Mutating a minibinder against a plant leucine-rich repeat protein

The target was a leucine-rich repeat-containing N-terminal plant-type domain-containing protein, or possibly one domain of it.

Target sequence: MASLSSLNLSNNGFHSAIPVEIMNLSILRILDLHLNNFTGGLPPIFGDGLSLSWYSYIDLSYNMFVGRIDNFANLGNMESLETLVLSNNCLGGSIPEYLGKLRQLRTLKVAKNGFAGSIPSGVINLVRLREFDVSYNKLTGKIPSHTTPFPASSFKGNSGLCDSPLPPCETA

Starting binder sequence: MKEPDFKNLTMEEIIEFFSKEGYTDLKKAAKEQLKEVKGMTPFTKEEQVLFFKIYMKQAFEEAKKEWERENQ

The two are predicted to dock like this:
């Protein structure tokens, strides 16, 4: 009874980095930190393998988080994860191929960050994915062929991206 | 179940409220959480208090829902 499965800190005035001790708080399934001023690297929620396997919902959007997500291989072990929202932060690095292991993922939103590199084919083709937004990043290359018809707005604001639903790639 | 005044009470006063009302599990969780938040070094003291109160309010609300189900 004393253990929370859901921790919602959203819409508050937090402005420090996330303490590692939050990872010691019981078996969280839902972590919602959105609409704060959190700084520093992404929370060390990726350090405890058992806790990671229980998460279904993570929203860290609208903060000041920095750093790369391609260094967090344990995120690919969150087998139950349905929703991952990282939009409106200062994150960088690539969108990692290991996110293609998240077979339950329905929502992936990473808009308005500094993500670079290409969109992994295994990620955009996740079979349960219904909401996908990589808009306003620094992504490049061809948008991989994909069966779910995501709108052009999901890719907008990446000057280096091309192909459907965006205009075709230009020849050099 | 009576709800403590999370906004105006100190962390220690919230623990005492749970003790006075006989909410044994919440008292134990609050004492454990008090120790944990004091070690959350990136947080300022004000952020530690805010975190404690949000966490314990959510724990209280879960306990209240369980009590309501058992008393239906």
């Amino acid at each position: 009874m004393a253990s929370l499965s859901s921790l919602n800190l959203s819409n508050n005035g937090f402005h420090s980095a996330i303490p590692v001790e939050i990872m010691n708080l019981s078996i969280l399934r839902i972590l919602d930190l959105h609409l704060n001023n959190f700084t520093g690297g992404l929370p060390p929620i990726f350090g405890d393998g058992l806790s990671l396997s229980w998460y279904s919902y993570i929203d860290l959007s609208y903060n000041m988080f920095v750093g790369r997500i391609d260094n967090f291989a344990n995120l690919g072990n969150m087998e139950s994860l349905e929703t991952l929202v990282l939009s409106n932060n200062c994150l960088g690095g690539s969108i990692p191929e290991y996110l293609g292991k998240l077979r339950q993922l329905r929502t992936l939103k990473v808009a308005k960050n500094g993500f670079a590199g290409s969109i992994p084919s295994g990620v955009i083709n996740l079979v349960r994915l219904r909401e996908f937004d990589v808009s306003y990043n620094k992504l490049t290359g061809k948008i991989p062929s994909h069966t779910t018809p995501f709108p052009a707005s999901s890719f907008k604001g990446n000057s280096g991206l091309c192909d459907s639903p965006l205009p075709p790639c230009e020849t050099a | 179940m009576k709800e403590p005044d999370f906004k105006n009470l100190t962390m220690e006063e919230i623990i005492e409220f749970f003790s006075k009302e006989g909410y044994t599990d919440l008292k134990k969780a609050a004492k454990e959480q008090l120790k944990e938040v004091k070690g959350m070094t990136p947080f300022t003291k004000e952020e530690q208090v805010l975190f404690f109160k949000i966490y314990m309010k959510q724990a209280f609300e879960e306990a209240k829902k369980e009590w309501e189900r058992e008393n239906q």

All structures and binding effects described here were computed, not measured.

The binder mutations A29E/E36L yielded a variant predicted to grip the target more firmly than the starting design. Both sat in helix 2. Ala29 had made no lasting contact, whereas Glu29 hydrogen-bonded to the backbone of target Ser3. Glu36 had only grazed target Glu21 and Asn24, whereas Leu36 packed against that glutamate. The new hydrogen bond may have helped, as may the removal of an acid beside another acid, but their effects could not be separated. This variant became the running best.

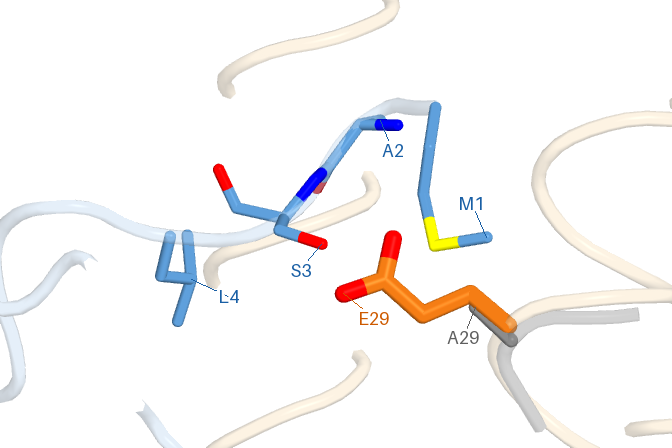
A29E near target Met1, Ala2, Ser3 and Leu4, with the old side chain gray, the new one orange and target residues blue. Throughout, dashed lines are the polar contacts of just the one model drawn; some don't hold up in repeat predictions, and the text doesn't count them.

With P42S, the modelled interface was likely better than that of the running best. In the binder loop between helices 2 and 3, Pro42 had rested on target Ala17 and Pro19, its backbone hydrogen-bonded to target Ser16. Serine gave up the Pro19 contact, kept the rest and added a hydrogen bond to the backbone of Ala17. A small polar residue probably suited this exposed stretch of target backbone. Elsewhere, binder Glu29, Leu36 and Gln58 gained packing on target Ala2, Leu25 and Asn8, respectively. The mutation was carried forward.

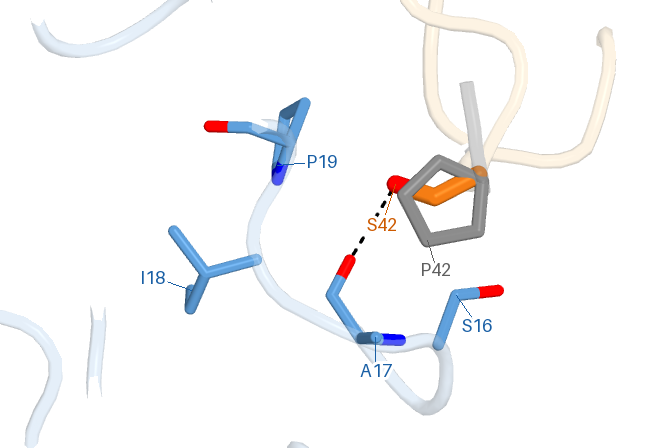
P42S beside target Ser16, Ala17, Ile18 and Pro19.

For the I54L variant, predicted affinity stayed about level with the running best. In binder helix 3, leucine lay against target Leu9 and Phe14 just as isoleucine had, suggesting that this hydrophobic spot was indifferent to where the side chain branched. The binder kept Ile54.

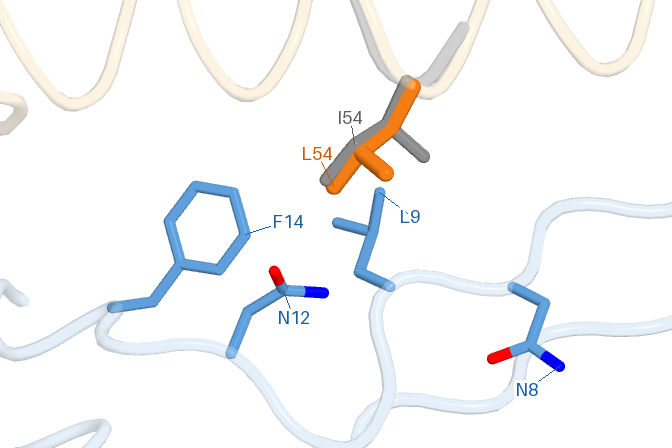
I54L with target Asn8, Leu9, Asn12 and Phe14.

Between L36Y and the running best, the predicted binding advantage went to the running best. Binder Leu36 had by then spanned target Glu21, Asn24 and Leu25, but tyrosine retained only Asn24. Its larger, rigid ring apparently fitted this surface less well. Although binder Glu62 gained packing on target Leu4, the mutation was dropped.

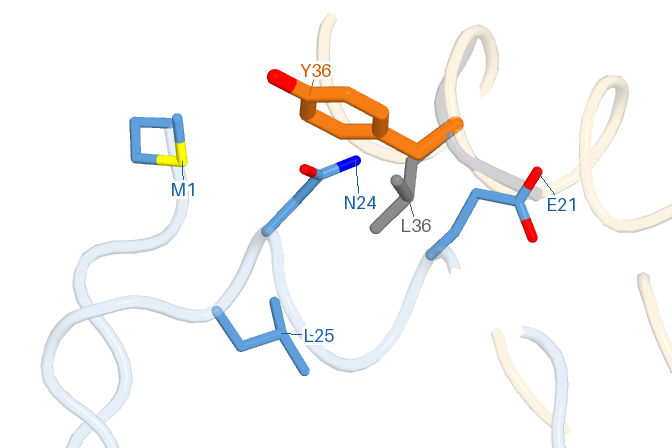
L36Y near target Glu21, Asn24 and Leu25.

K28R/M40A gave a binder expected to hold the target less firmly than the running best. In helix 2, Lys28 had touched target Met1, while arginine found no stable partner. In the binder loop, Met40 had covered target Pro19 and Glu21, while the shorter alanine reached only Pro19. Binder Leu36 and Gln58 also lost packing, though binder Asp25 and Phe43 gained some. Either mutation could have been responsible, and neither was kept.

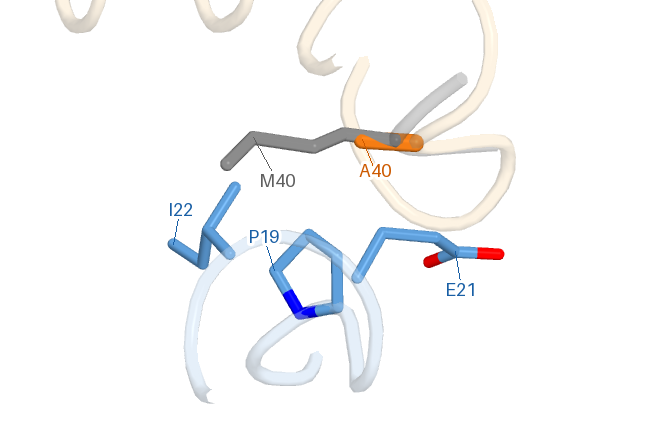
M40A with target Pro19, Glu21 and Ile22.

The computed interface of G39R/E62K was likely better than that of the running best. In helix 2, Gly39 had scarcely reached target Glu21, and arginine now packed against it. In helix 3, Glu62 had brushed target Leu4, whereas lysine hydrogen-bonded to the backbone of target Met1. Binder Glu29 and Tyr55 added packing on target Ser3 and Leu7, respectively. A positive charge near an acid and a donor for a backbone carbonyl were both plausible benefits, though neither was tested alone. The pair joined the running best.

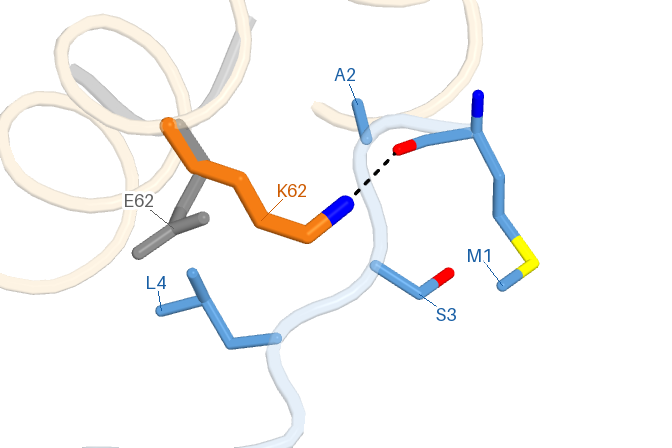
E62K near target Met1, Ala2, Ser3 and Leu4.

For E47G/F51L, predicted affinity fell far below that of the running best. In helix 3, Glu47 had packed along target Phe14, His15 and Ser16, hydrogen-bonding to the backbone of the latter two and to the serine side chain. Binder Phe51 had nestled among target Leu7, Leu9, Phe14 and Ile22. The variant could not be placed reliably on the target, so its contacts were unknown. Losing the carboxylate, shrinking the aromatic residue or loosening the helix with glycine could each have contributed. Both mutations were discarded.

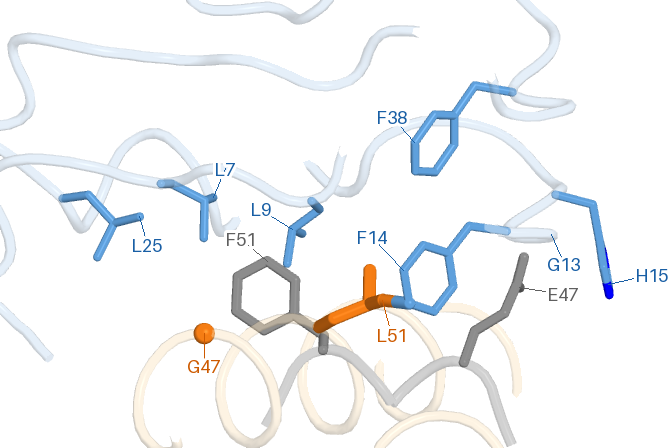
E47G and F51L with target Leu7, Leu9, Phe14 and His15.

Set against R39F, the running best had a large predicted advantage in binding. Binder Arg39 had contacted only target Glu21, while phenylalanine also reached target Leu7, Pro19, Ile22 and Leu25, and the binder shifted on the target. Binder Glu32 and Ser42 picked up packing, but Glu29 lost its hold on target Ala2 and Ser3. Burying the ring may have pulled the binder out of a better arrangement, so richer contacts at one position were a poor guide to the whole. Arg39 stayed.

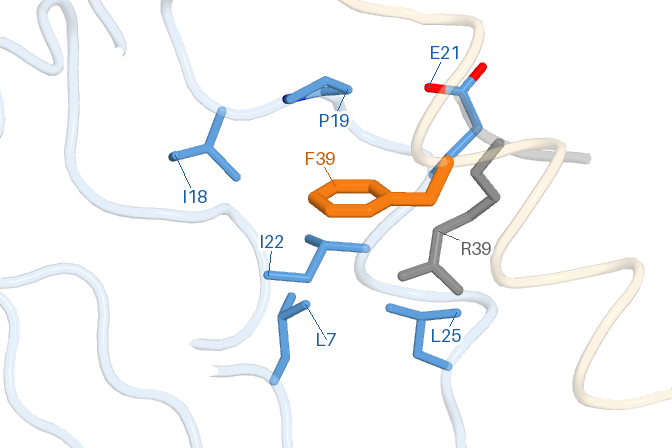
R39F, with the old binder laid onto the new pose, near target Leu7, Pro19, Glu21, Ile22 and Leu25.

Q58F/E66P produced a binder predicted to grip less firmly than the running best. In helix 3, Phe58 preserved glutamine's packing on target Leu4 and Asn8 but could not replace its hydrogen bond to the Asn8 backbone. Binder Glu66 had skimmed target Met1, and proline made no persistent contact. Binder Tyr55 lost contacts with target Leu4, Leu7 and Leu25, despite gains at binder Glu29 and Glu32. The missing hydrogen bond or proline's tendency to disrupt helices might explain the result. The pair was not kept.

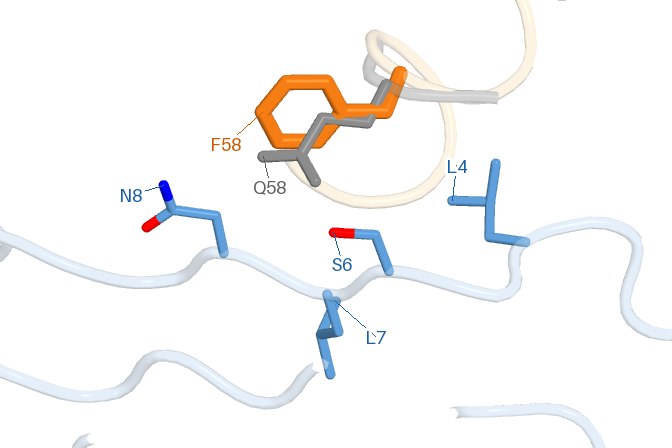
Q58F beside target Leu4, Ser6, Leu7 and Asn8.

With E47R, the modelled interface was likely worse than that of the running best. Arginine still leaned on target Phe14 and bonded to the backbone of target Gly13, but glutamate's hydrogen bonds to target His15 and Ser16 disappeared. A carboxylate can accept hydrogen bonds from backbone NH groups, whereas arginine's side chain is a donor, which probably made it a poor substitute. The binder retained Glu47.

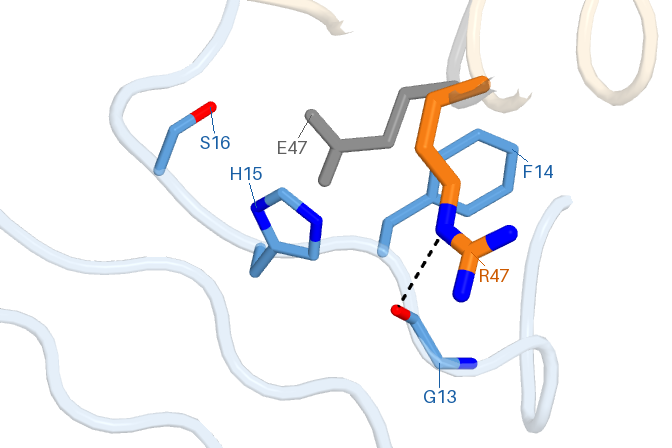
E47R with target Gly13, Phe14, His15 and Ser16.

For I54T, computed affinity remained roughly level with the running best. The smaller, more polar threonine kept isoleucine's contact with target Leu9 but lost target Phe14, while binder Leu50 gained packing on target Asn12. Together with I54L, this suggested a fairly tolerant position. The running best was unchanged.

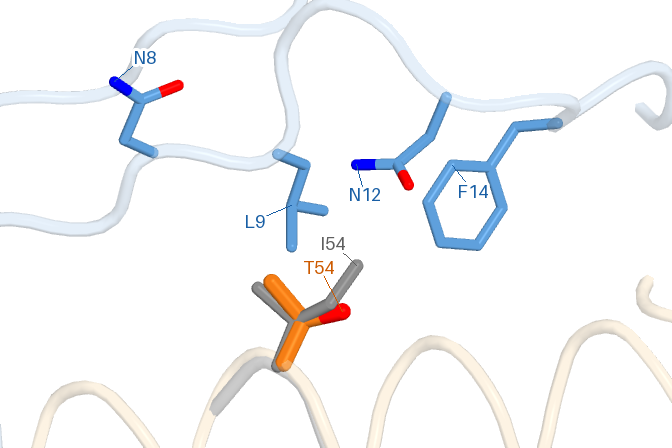
I54T near target Asn8, Leu9, Asn12 and Phe14.

In the comparison with A59G, predicted binding favored the running best by a wide margin. In helix 3, the methyl group of Ala59 had sat against target Leu4. With glycine, no trustworthy binding arrangement emerged, so there were no new contacts to explain the size of the drop. Glycine may have both removed that packing and destabilized the helix. Ala59 was retained.

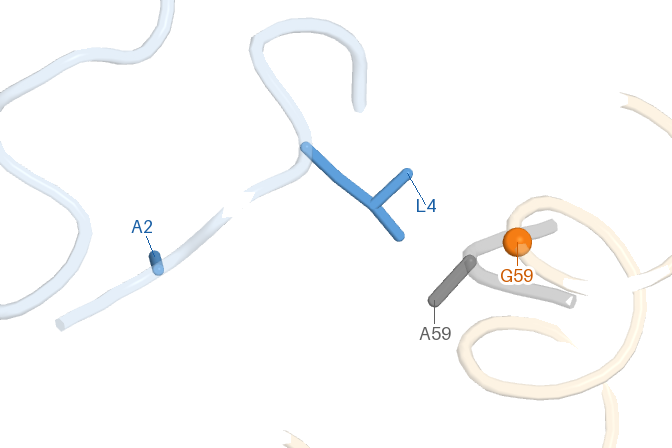
A59G beside target Ala2 and Leu4.

E47D yielded a binder expected to hold the target less tightly than the running best. Aspartate kept the packing on target Phe14 and the hydrogen bonds to the target's His15 backbone and Ser16 side chain. It lost the bond to the Ser16 backbone and the packing on His15 and Ser16, although binder Phe43 now touched that serine. Because the charge was unchanged, glutamate's extra reach seemed to matter. The mutation was set aside.

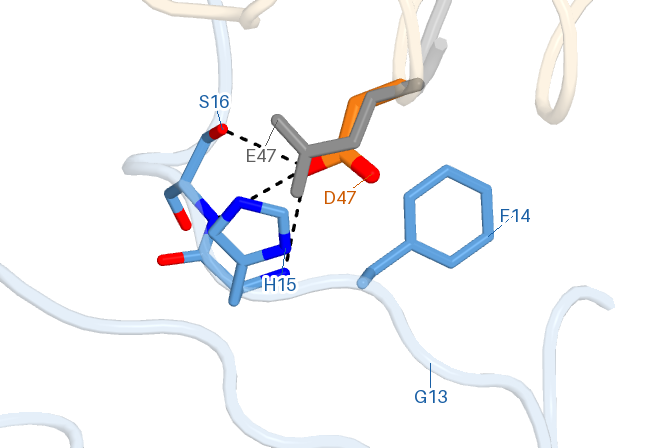
E47D near target Gly13, Phe14, His15 and Ser16.

The predicted interface of Q33W/E66H was likely far worse than that of the running best. In helix 2, Trp33 packed against target Leu25, which glutamine had only grazed, while binder His66 lacked glutamate's faint contact with target Met1. Binder Glu29, Leu36 and Arg39 lost their packing on target Ala2, Leu25 and Glu21, respectively. The bulky tryptophan may have displaced its helix neighbors, although its effect was not isolated. Neither mutation went forward.

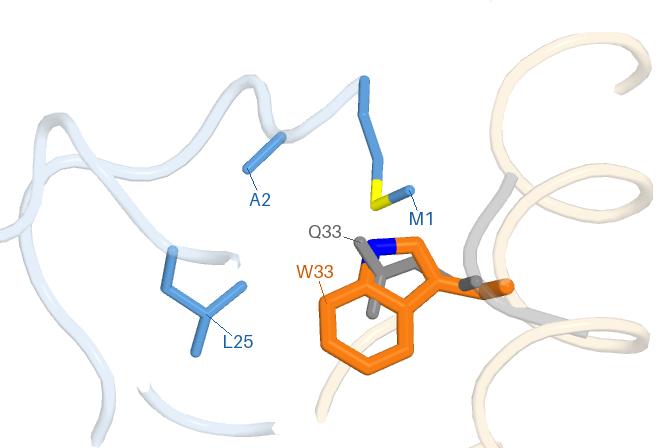
Q33W with target Met1, Ala2 and Leu25.

For E47F, predicted affinity dropped steeply relative to the running best. The ring lay against target Gly13, Phe14 and His15 but supplied none of glutamate's hydrogen bonds. Binder Ser42 also lost packing on target Ala17, and binder Tyr55 and Lys62 lost their bonds to the target backbone. Hydrophobic bulk apparently could not stand in for the polar network, and Glu47 remained.

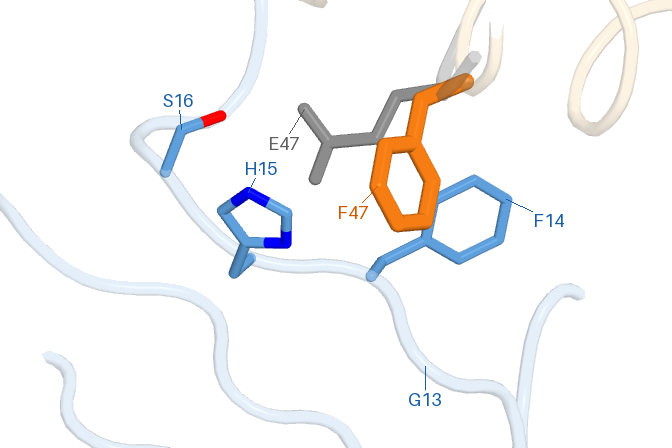
E47F beside target Gly13, Phe14, His15 and Ser16.

E66K/R69K against the running best was roughly a tie in predicted binding. In helix 3, Lys66 gave up glutamate's marginal contact with target Met1, and position 69 had no regular partner before or after. Binder Glu29 and Tyr55 gained hydrogen bonds to the backbone of target Ser3. These perhaps offset the loss of the bonds from binder Tyr55 and Lys62 to target Leu4 and Met1, and of binder Gln58's packing on Leu4. The mutations were not adopted.

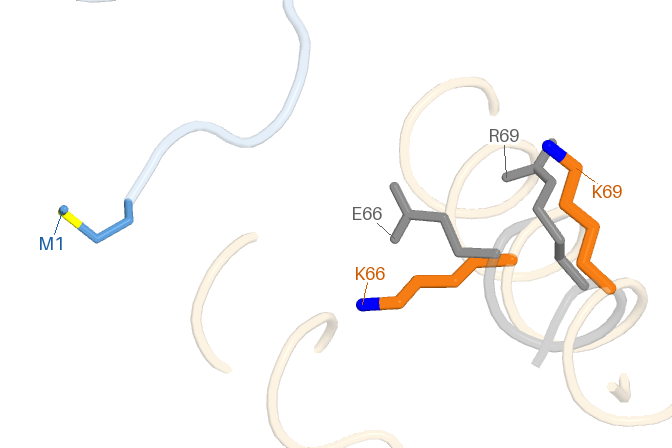
E66K and R69K with target Met1.

E29N/E47K gave a binder predicted to grip far less firmly than the running best. Binder Glu29 had packed on target Ala2 and Ser3 and hydrogen-bonded to the latter, while asparagine bonded only to the Ala2 backbone. Binder Lys47 still touched target Phe14 and His15, but its hydrogen bonds went to the backbone of target Asn12 and Gly13 instead of to His15 and Ser16. Binder Gln58 and Lys62 lost contacts too. The change at position 47 resembled E47R, but either mutation could have contributed, and both were dropped.

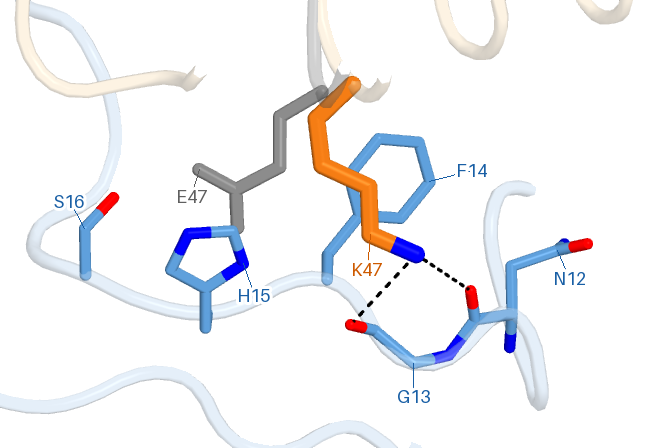
E47K near target Asn12, Gly13, Phe14, His15 and Ser16.

The best design overall carried A29E/E36L/G39R/P42S/E62K. It was predicted to bind far better than the starting design, and its interface was modelled with confidence.

Final binder sequence: MKEPDFKNLTMEEIIEFFSKEGYTDLKKEAKEQLKLVKRMTSFTKEEQVLFFKIYMKQAFEKAKKEWERENQ

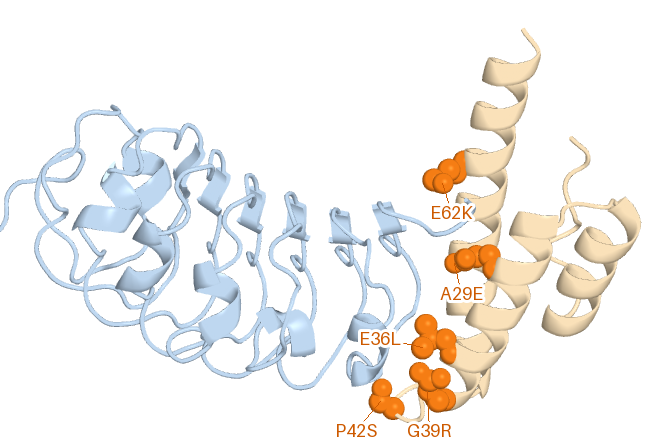
The whole final complex, with the target pale blue, the binder pale orange and side chains that differ from the start as orange spheres.

Taken together, the predictions favored a binder that covered the target's hydrophobic surface and hydrogen-bonded to the backbone around it. Binder Phe43, Leu50, Phe51, Ile54 and Tyr55 supplied much of the cover, centered on target Leu7, Leu9 and Phe14, though only position 54 was varied alone and it accepted leucine or threonine. The clearest preference was for glutamate at binder position 47, facing target His15 and Ser16, where shorter, positive and aromatic replacements all fared worse. Single mutations also supported serine at 42, leucine at 36 and alanine at 59. The evidence for binder Glu29, Met40, Gln58 and Lys62, and for arginine over glycine at 39, came from paired mutations and was less direct.

The predictions disfavored aromatic residues at binder positions 36 and 39 and glycine at 59. Variants containing tryptophan at 33, glycine at 47, or phenylalanine at 58 with proline at 66 also fared poorly. The favored side chains were those that added a contact while leaving the surrounding interface in place.